The target is an NlpC/P60 domain-containing protein from Campylobacterota.

Target sequence: MKKYLTLSLTLFPLLLWGEACEIKIDRVTHDSGHFSIDLNYDEKCEILIDHESGKIVLVSKASESNTTRSEEIKPVQTENTKIEKMISLAKSKLGDSYAPAKAGPDHFDCSGFVYYLHKESGISIPRSSLAQSKSGEKLTREEIRRGDILFFDTHNRGHVNHSGIYLGEGKFIHSSSGKAYGVTISDLDKGFYKEKFLWGIRKIL

Starting minibinder: MTRLEQVDEFIEDVELYIEDIMYDMGIDTDVEVEVELKKKSLFITKYDMYVKNKQGENVEISKDIRELVIEMVLEEQ

All structures and effects on binding described here are computed predictions, not measurements.

## Variant 1

Good or bad for binding: phenylalanine in place of the binder's Arg66?

Result: Bad, as predicted. Arg66, in helix 2, lies against target His30 and Phe35, and the variant has no reliable pose. A rigid ring may fit there less well than arginine's flexible chain. The starting design remains the parent, the best design so far.

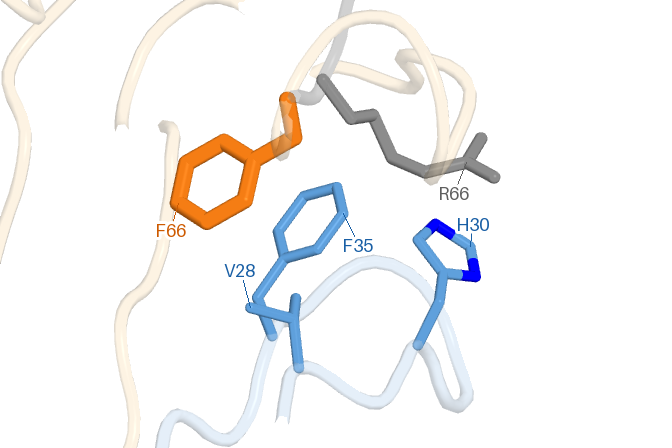
Phenylalanine (orange) in place of Arg66 (gray), with target Val28, His30 and Phe35 (blue). In every panel, a dashed line is a polar contact in that particular model; the text goes by what most predictions agree on, which may be fewer bonds.

## Variant 2

Weaker or stronger: the binder with phenylalanine in place of Leu4 and lysine in place of Gln77?

Result: Neither; predicted binding is about the same. In helix 1, position 4 loses a glancing contact with target Glu52, while terminal position 77 brushes target Val57 instead of Lys55 and Ile56. The pose shifts, with gains and losses elsewhere that may cancel. The parent stays.

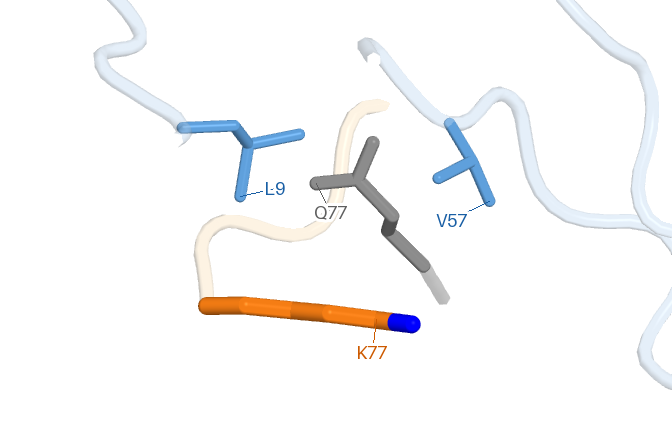
Lysine in place of Gln77, with target Leu9 and Val57 and the parent overlaid on the new pose.

## Variant 3

True or false: leucine in place of Glu9 and lysine in place of Tyr23 would cost the binder some binding.

Result: True, and the predicted loss is large. In the parent's helix 1, Glu9 forms a salt bridge with target Lys134 and Tyr23 rests on target His155. Removing either the charge or the ring could explain why the variant cannot be confidently placed. It is dropped.

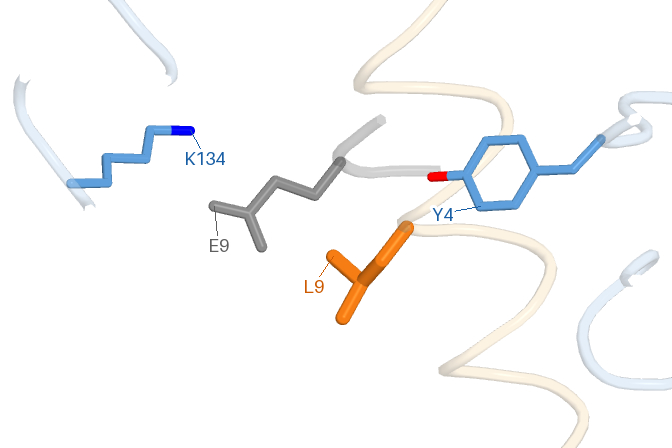
Leucine in place of Glu9, overlaid on the parent's pose, with target Tyr4 and Lys134.

## Variant 4

Good or bad for binding: phenylalanine in place of the binder's Lys38 and tyrosine in place of its Leu68?

Result: Good, by prediction. Loop position 38 makes no consistent target contact before or after. In helix 2, Leu68 touches target Ala101 and Arg127, whereas tyrosine keeps only Arg127. The pose shifts: binder Thr45 gains a backbone hydrogen bond to target Leu39, and binder Val73 settles against the same residue, while binder Asp28 and Asp30 lose their salt bridges to target Arg157. Neither substitution can be credited alone, and both enter the new parent.

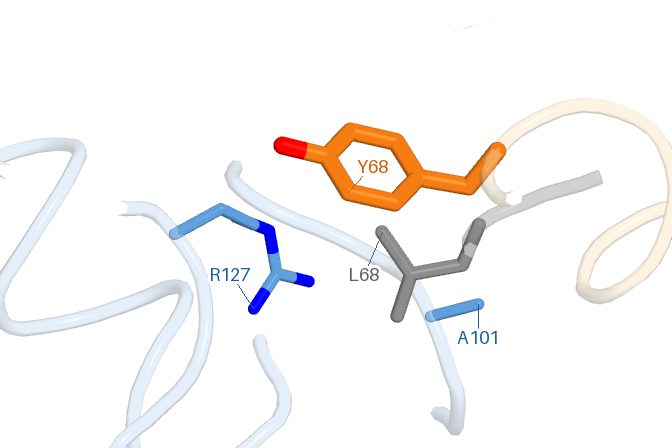
Tyrosine in place of Leu68, with target Ala101 and Arg127.

## Variant 5

Weaker or stronger: the binder with methionine in place of Glu75?

Result: Much weaker in the prediction, with no dependable pose. Glu75, in helix 2, has no lasting contact with the target, so the contacts do not explain the loss. The parent keeps its glutamate.

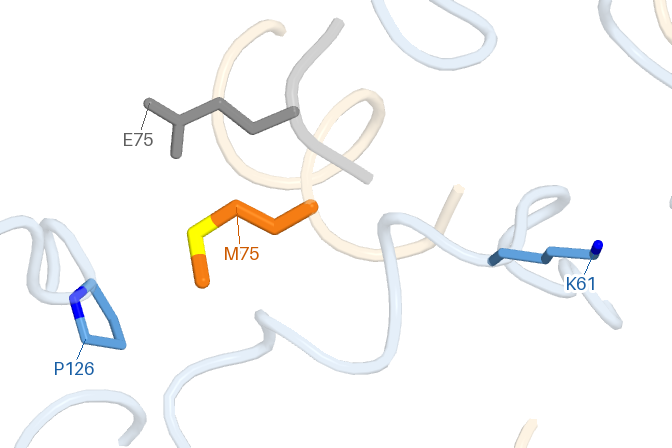
Methionine in place of Glu75, with target Lys61 and Pro126.

## Variant 6

True or false: phenylalanine in place of Tyr47 and aspartate in place of Glu76 would cost the binder some binding.

Result: False; it gains predicted binding. Position 47, in strand 2, keeps its backbone hydrogen bond to target Ile37, and its ring now lies against Ile37 instead of target Leu39. Shedding the hydroxyl may suit this nonpolar surface. Position 76, in helix 2, stays out of steady contact, while binder Tyr17 gains a hydrogen bond to target Arg127. The two substitutions' effects cannot be separated, and both are carried forward.

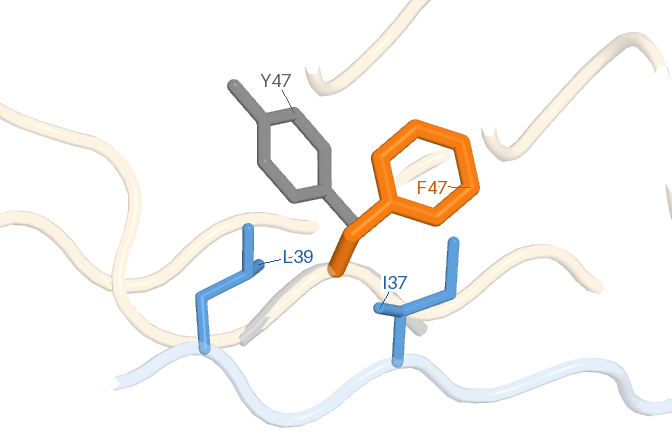
Phenylalanine in place of Tyr47, with target Ile37 and Leu39.

## Variant 7

Good or bad for binding: lysine in place of the binder's Tyr50 and proline in place of its Arg66?

Result: Very bad, as modelled, and no clear pose emerges. Lysine removes the strand 2 ring that meets target His34. Proline probably cannot match arginine's reach to target His30 and Phe35, and may distort helix 2. Neither is kept.

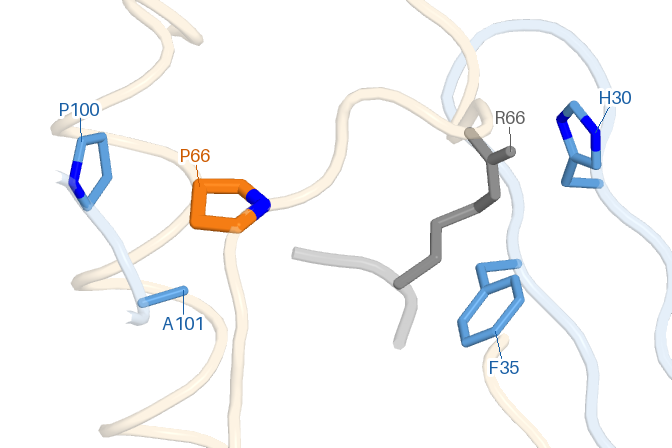
Proline in place of Arg66, overlaid on the parent's pose, with target His30, Phe35, Pro100 and Ala101.

## Variant 8

Weaker or stronger: the binder with lysine in place of Ile65 and arginine in place of Gln77?

Result: Predicted to be far weaker. In the parent, Ile65 of helix 2 grazes target Ala101 and Gln77 leans on target Ile23. Positive charges may be unwelcome beside these nonpolar residues, but the variant's pose is too uncertain to tell. The parent stands.

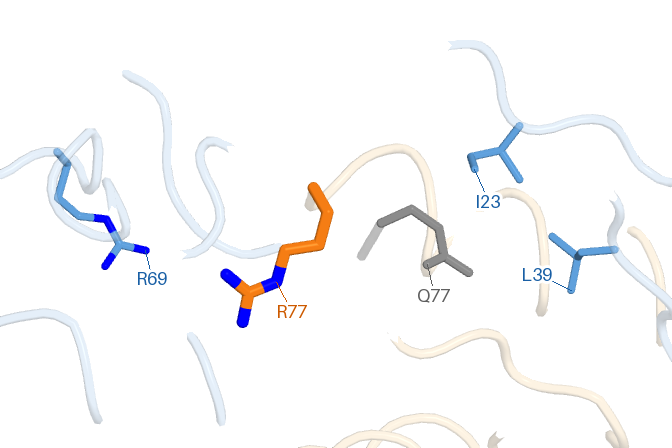
Arginine in place of Gln77, overlaid on the parent's pose, with target Ile23, Leu39 and Arg69.

## Variant 9

True or false: phenylalanine in place of Arg66 would cost the current parent some binding.

Result: True, much of the computed binding is lost, along with any reliable pose. Although target His30 and Phe35 are aromatic, another ring again seems a poor substitute for the arginine lying against them. Arg66 stays.

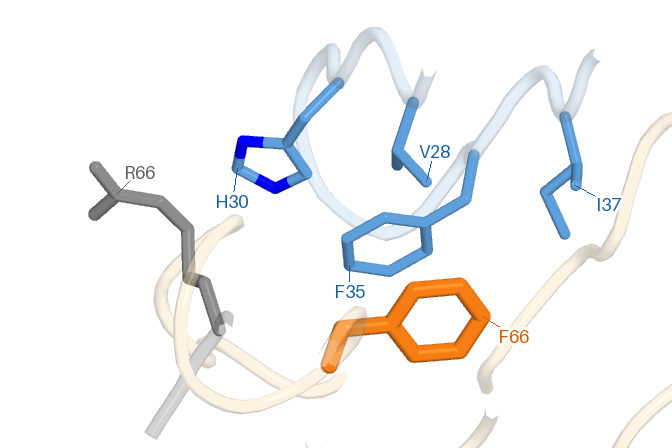
Phenylalanine in place of Arg66, with target Val28, His30, Phe35 and Ile37.

## Variant 10

Good or bad for binding: aspartate in place of the binder's Tyr23 and leucine in place of its Arg66?

Result: Very bad, by prediction. Aspartate removes the ring beside target His155, and leucine offers target His30 and Phe35 a shorter, uncharged chain. Either might account for the unsettled pose, and both are discarded.

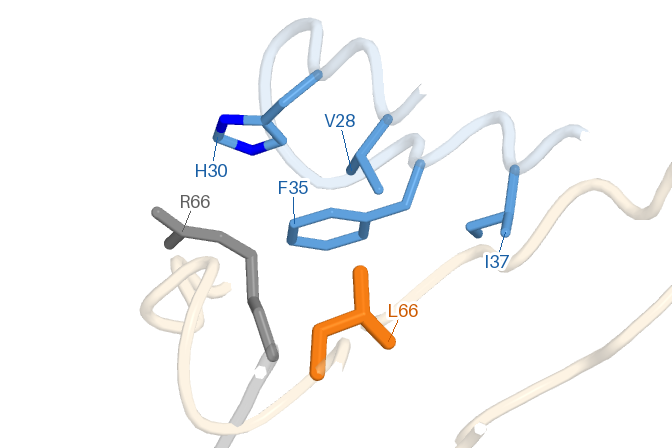
Leucine in place of Arg66, with target Val28, His30, Phe35 and Ile37.

## Variant 11

Weaker or stronger: the binder with alanine in place of Leu16 and asparagine in place of Phe38?

Result: Neither; modelled binding hardly changes. Position 16, in helix 1, trades target His159 for Leu130. Phe38 touches target Tyr41 in this parent, a contact asparagine gives up. Binder Asp20 also stops packing against target His159, but new contacts, such as binder Ser41 with target Ile47, may compensate. The parent is unchanged.

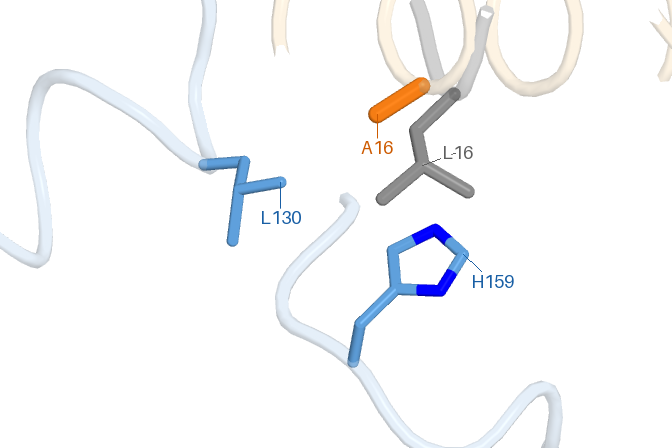
Alanine in place of Leu16, with target Leu130 and His159.

## Variant 12

True or false: methionine in place of Ile44 and glutamate in place of Asn58 would cost the binder some binding.

Result: True, predicted binding falls sharply and the pose becomes uncertain. Both positions are in loops. Ile44 only skims target Leu39, whereas Asn58 hydrogen-bonds to the backbone of target Ser32 and nestles against Ser32 and Gly33. Glutamate is longer and lacks asparagine's hydrogen-bond donor, which may matter, though methionine could also contribute. Neither is retained.

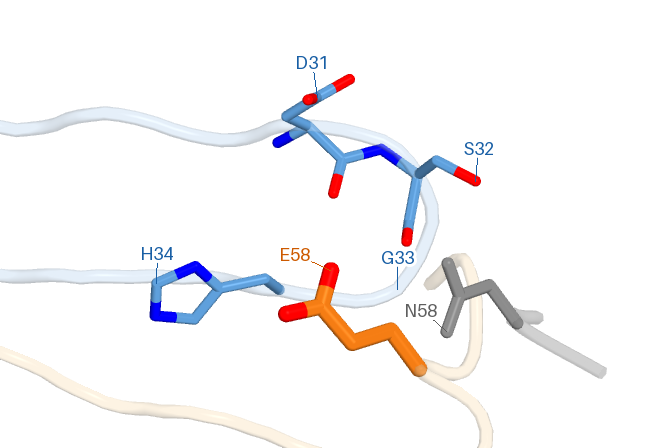
Glutamate in place of Asn58, overlaid on the parent's pose, with target Asp31, Ser32, Gly33 and His34.

## Variant 13

Good or bad for binding: tryptophan in place of the binder's Thr45 and leucine in place of its Tyr50?

Result: Very bad, as computed, with no trustworthy pose. Along strand 2, Thr45 pairs its backbone with target Leu39, and Tyr50 meets target His34. Exchanging strand-favoring threonine for a bulky residue, or losing the tyrosine ring, could upset this pairing. The parent remains.

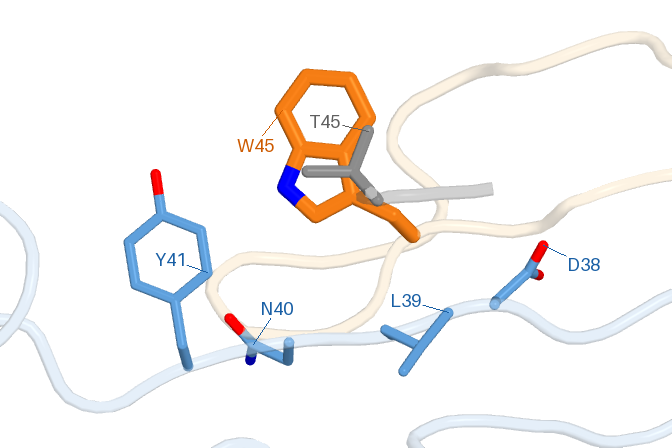
Tryptophan in place of Thr45, overlaid on the parent's pose, with target Asp38, Leu39, Asn40 and Tyr41.

## Variant 14

Weaker or stronger: the binder with leucine in place of Tyr68?

Result: Far stronger in the prediction. Leucine gives up tyrosine's hydrogen bond to target Arg127, but still lies against that residue and regains target Ala101. Binder Arg3, Gln6 and Ser41 pick up target Ile56, Gly54 and Ile47, respectively, while binder Asp20 and Ile21 lose some packing. A compact nonpolar side chain seems to fit better here, so variant 4 may have improved despite its tyrosine. This reversion becomes the parent.

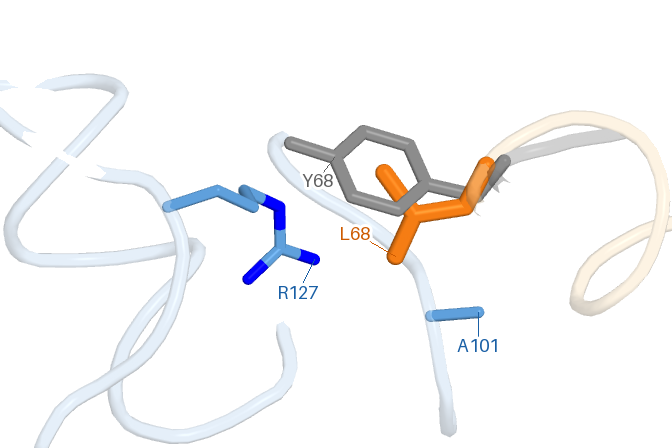
Leucine in place of Tyr68, with target Ala101 and Arg127.

## Variant 15

True or false: asparagine in place of Phe47 would cost the binder some binding.

Result: True, a large loss is predicted, and no convincing pose is found. Asparagine could in principle keep the backbone hydrogen bond to target Ile37, so the ring's nonpolar contact with that residue is probably what is missed. Phe47 is kept.

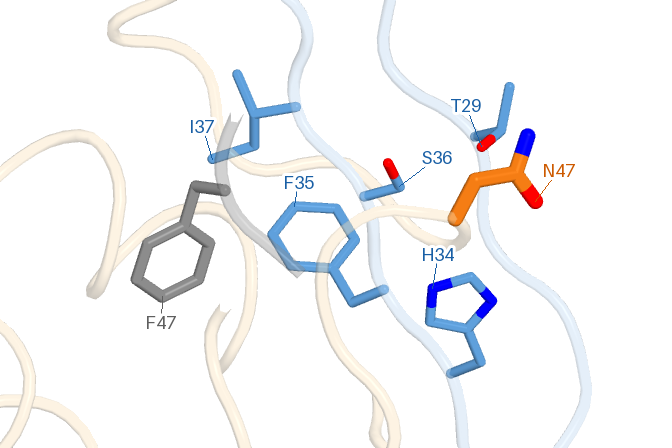
Asparagine in place of Phe47, overlaid on the parent's pose, with target Thr29, His34, Phe35, Ser36 and Ile37.

## Variant 16

Good or bad for binding: isoleucine in place of the binder's Arg3 and glutamine in place of its Glu9?

Result: Very bad, as modelled, leaving the pose in doubt. In helix 1, Arg3 rests on target Ile56 and Glu9 pairs with target Lys134. Glutamine, like leucine in variant 3, cannot form that salt bridge, though neither variant tests position 9 alone. The parent stands.

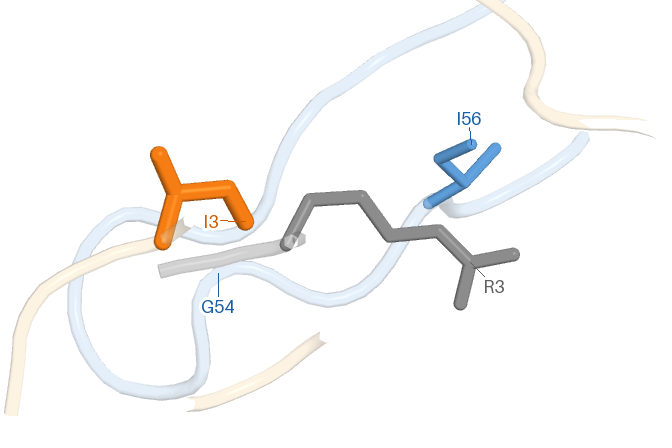
Isoleucine in place of Arg3, overlaid on the parent's pose, with target Gly54 and Ile56.

## What the target wants

The best design is variant 14, predicted to bind far better than the start, with a confidently modelled interface. It carries Phe38, Phe47 and Asp76, with the original Leu68 restored.

Final sequence: MTRLEQVDEFIEDVELYIEDIMYDMGIDTDVEVEVELFKKSLFITKFDMYVKNKQGENVEISKDIRELVIEMVLEDQ

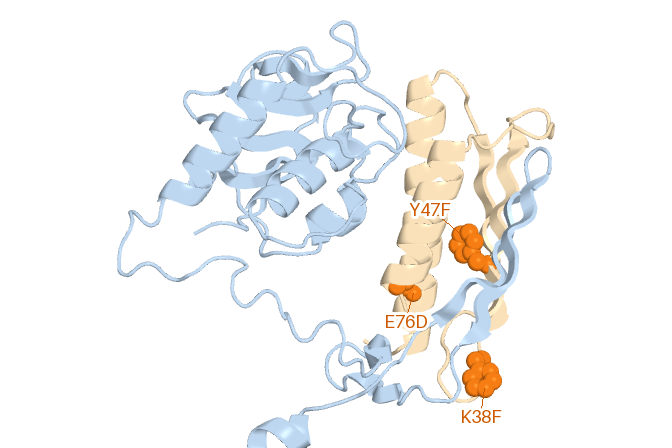
The final complex, with the target pale blue, the binder pale orange and side chains that differ from the start as orange spheres.

The predictions favor a binder whose strand 2 pairs its backbone, at positions 45, 47, 49 and 51, with target Leu39, Ile37, Phe35 and Gly33. Position 47 does best with a nonpolar ring against target Ile37. In helix 2, they favor arginine at 66 against target His30 and Phe35, and leucine at 68 against target Ala101 and Arg127.

Helix 1 supplies a largely polar face, including untested hydrogen bonds from Tyr17, Asp20 and Asp24. Paired substitutions suggest, less firmly, keeping an acid at 9 for target Lys134, rings at 23 and 50 for target His155 and His34, and asparagine at 58 for target Ser32. Binder positions 16 and 38 appear more tolerant.

The predictions argue against a small polar residue at binder position 47, phenylalanine at 66, tyrosine at 68 and methionine at 75, even though the glutamate there makes no steady contact with the target.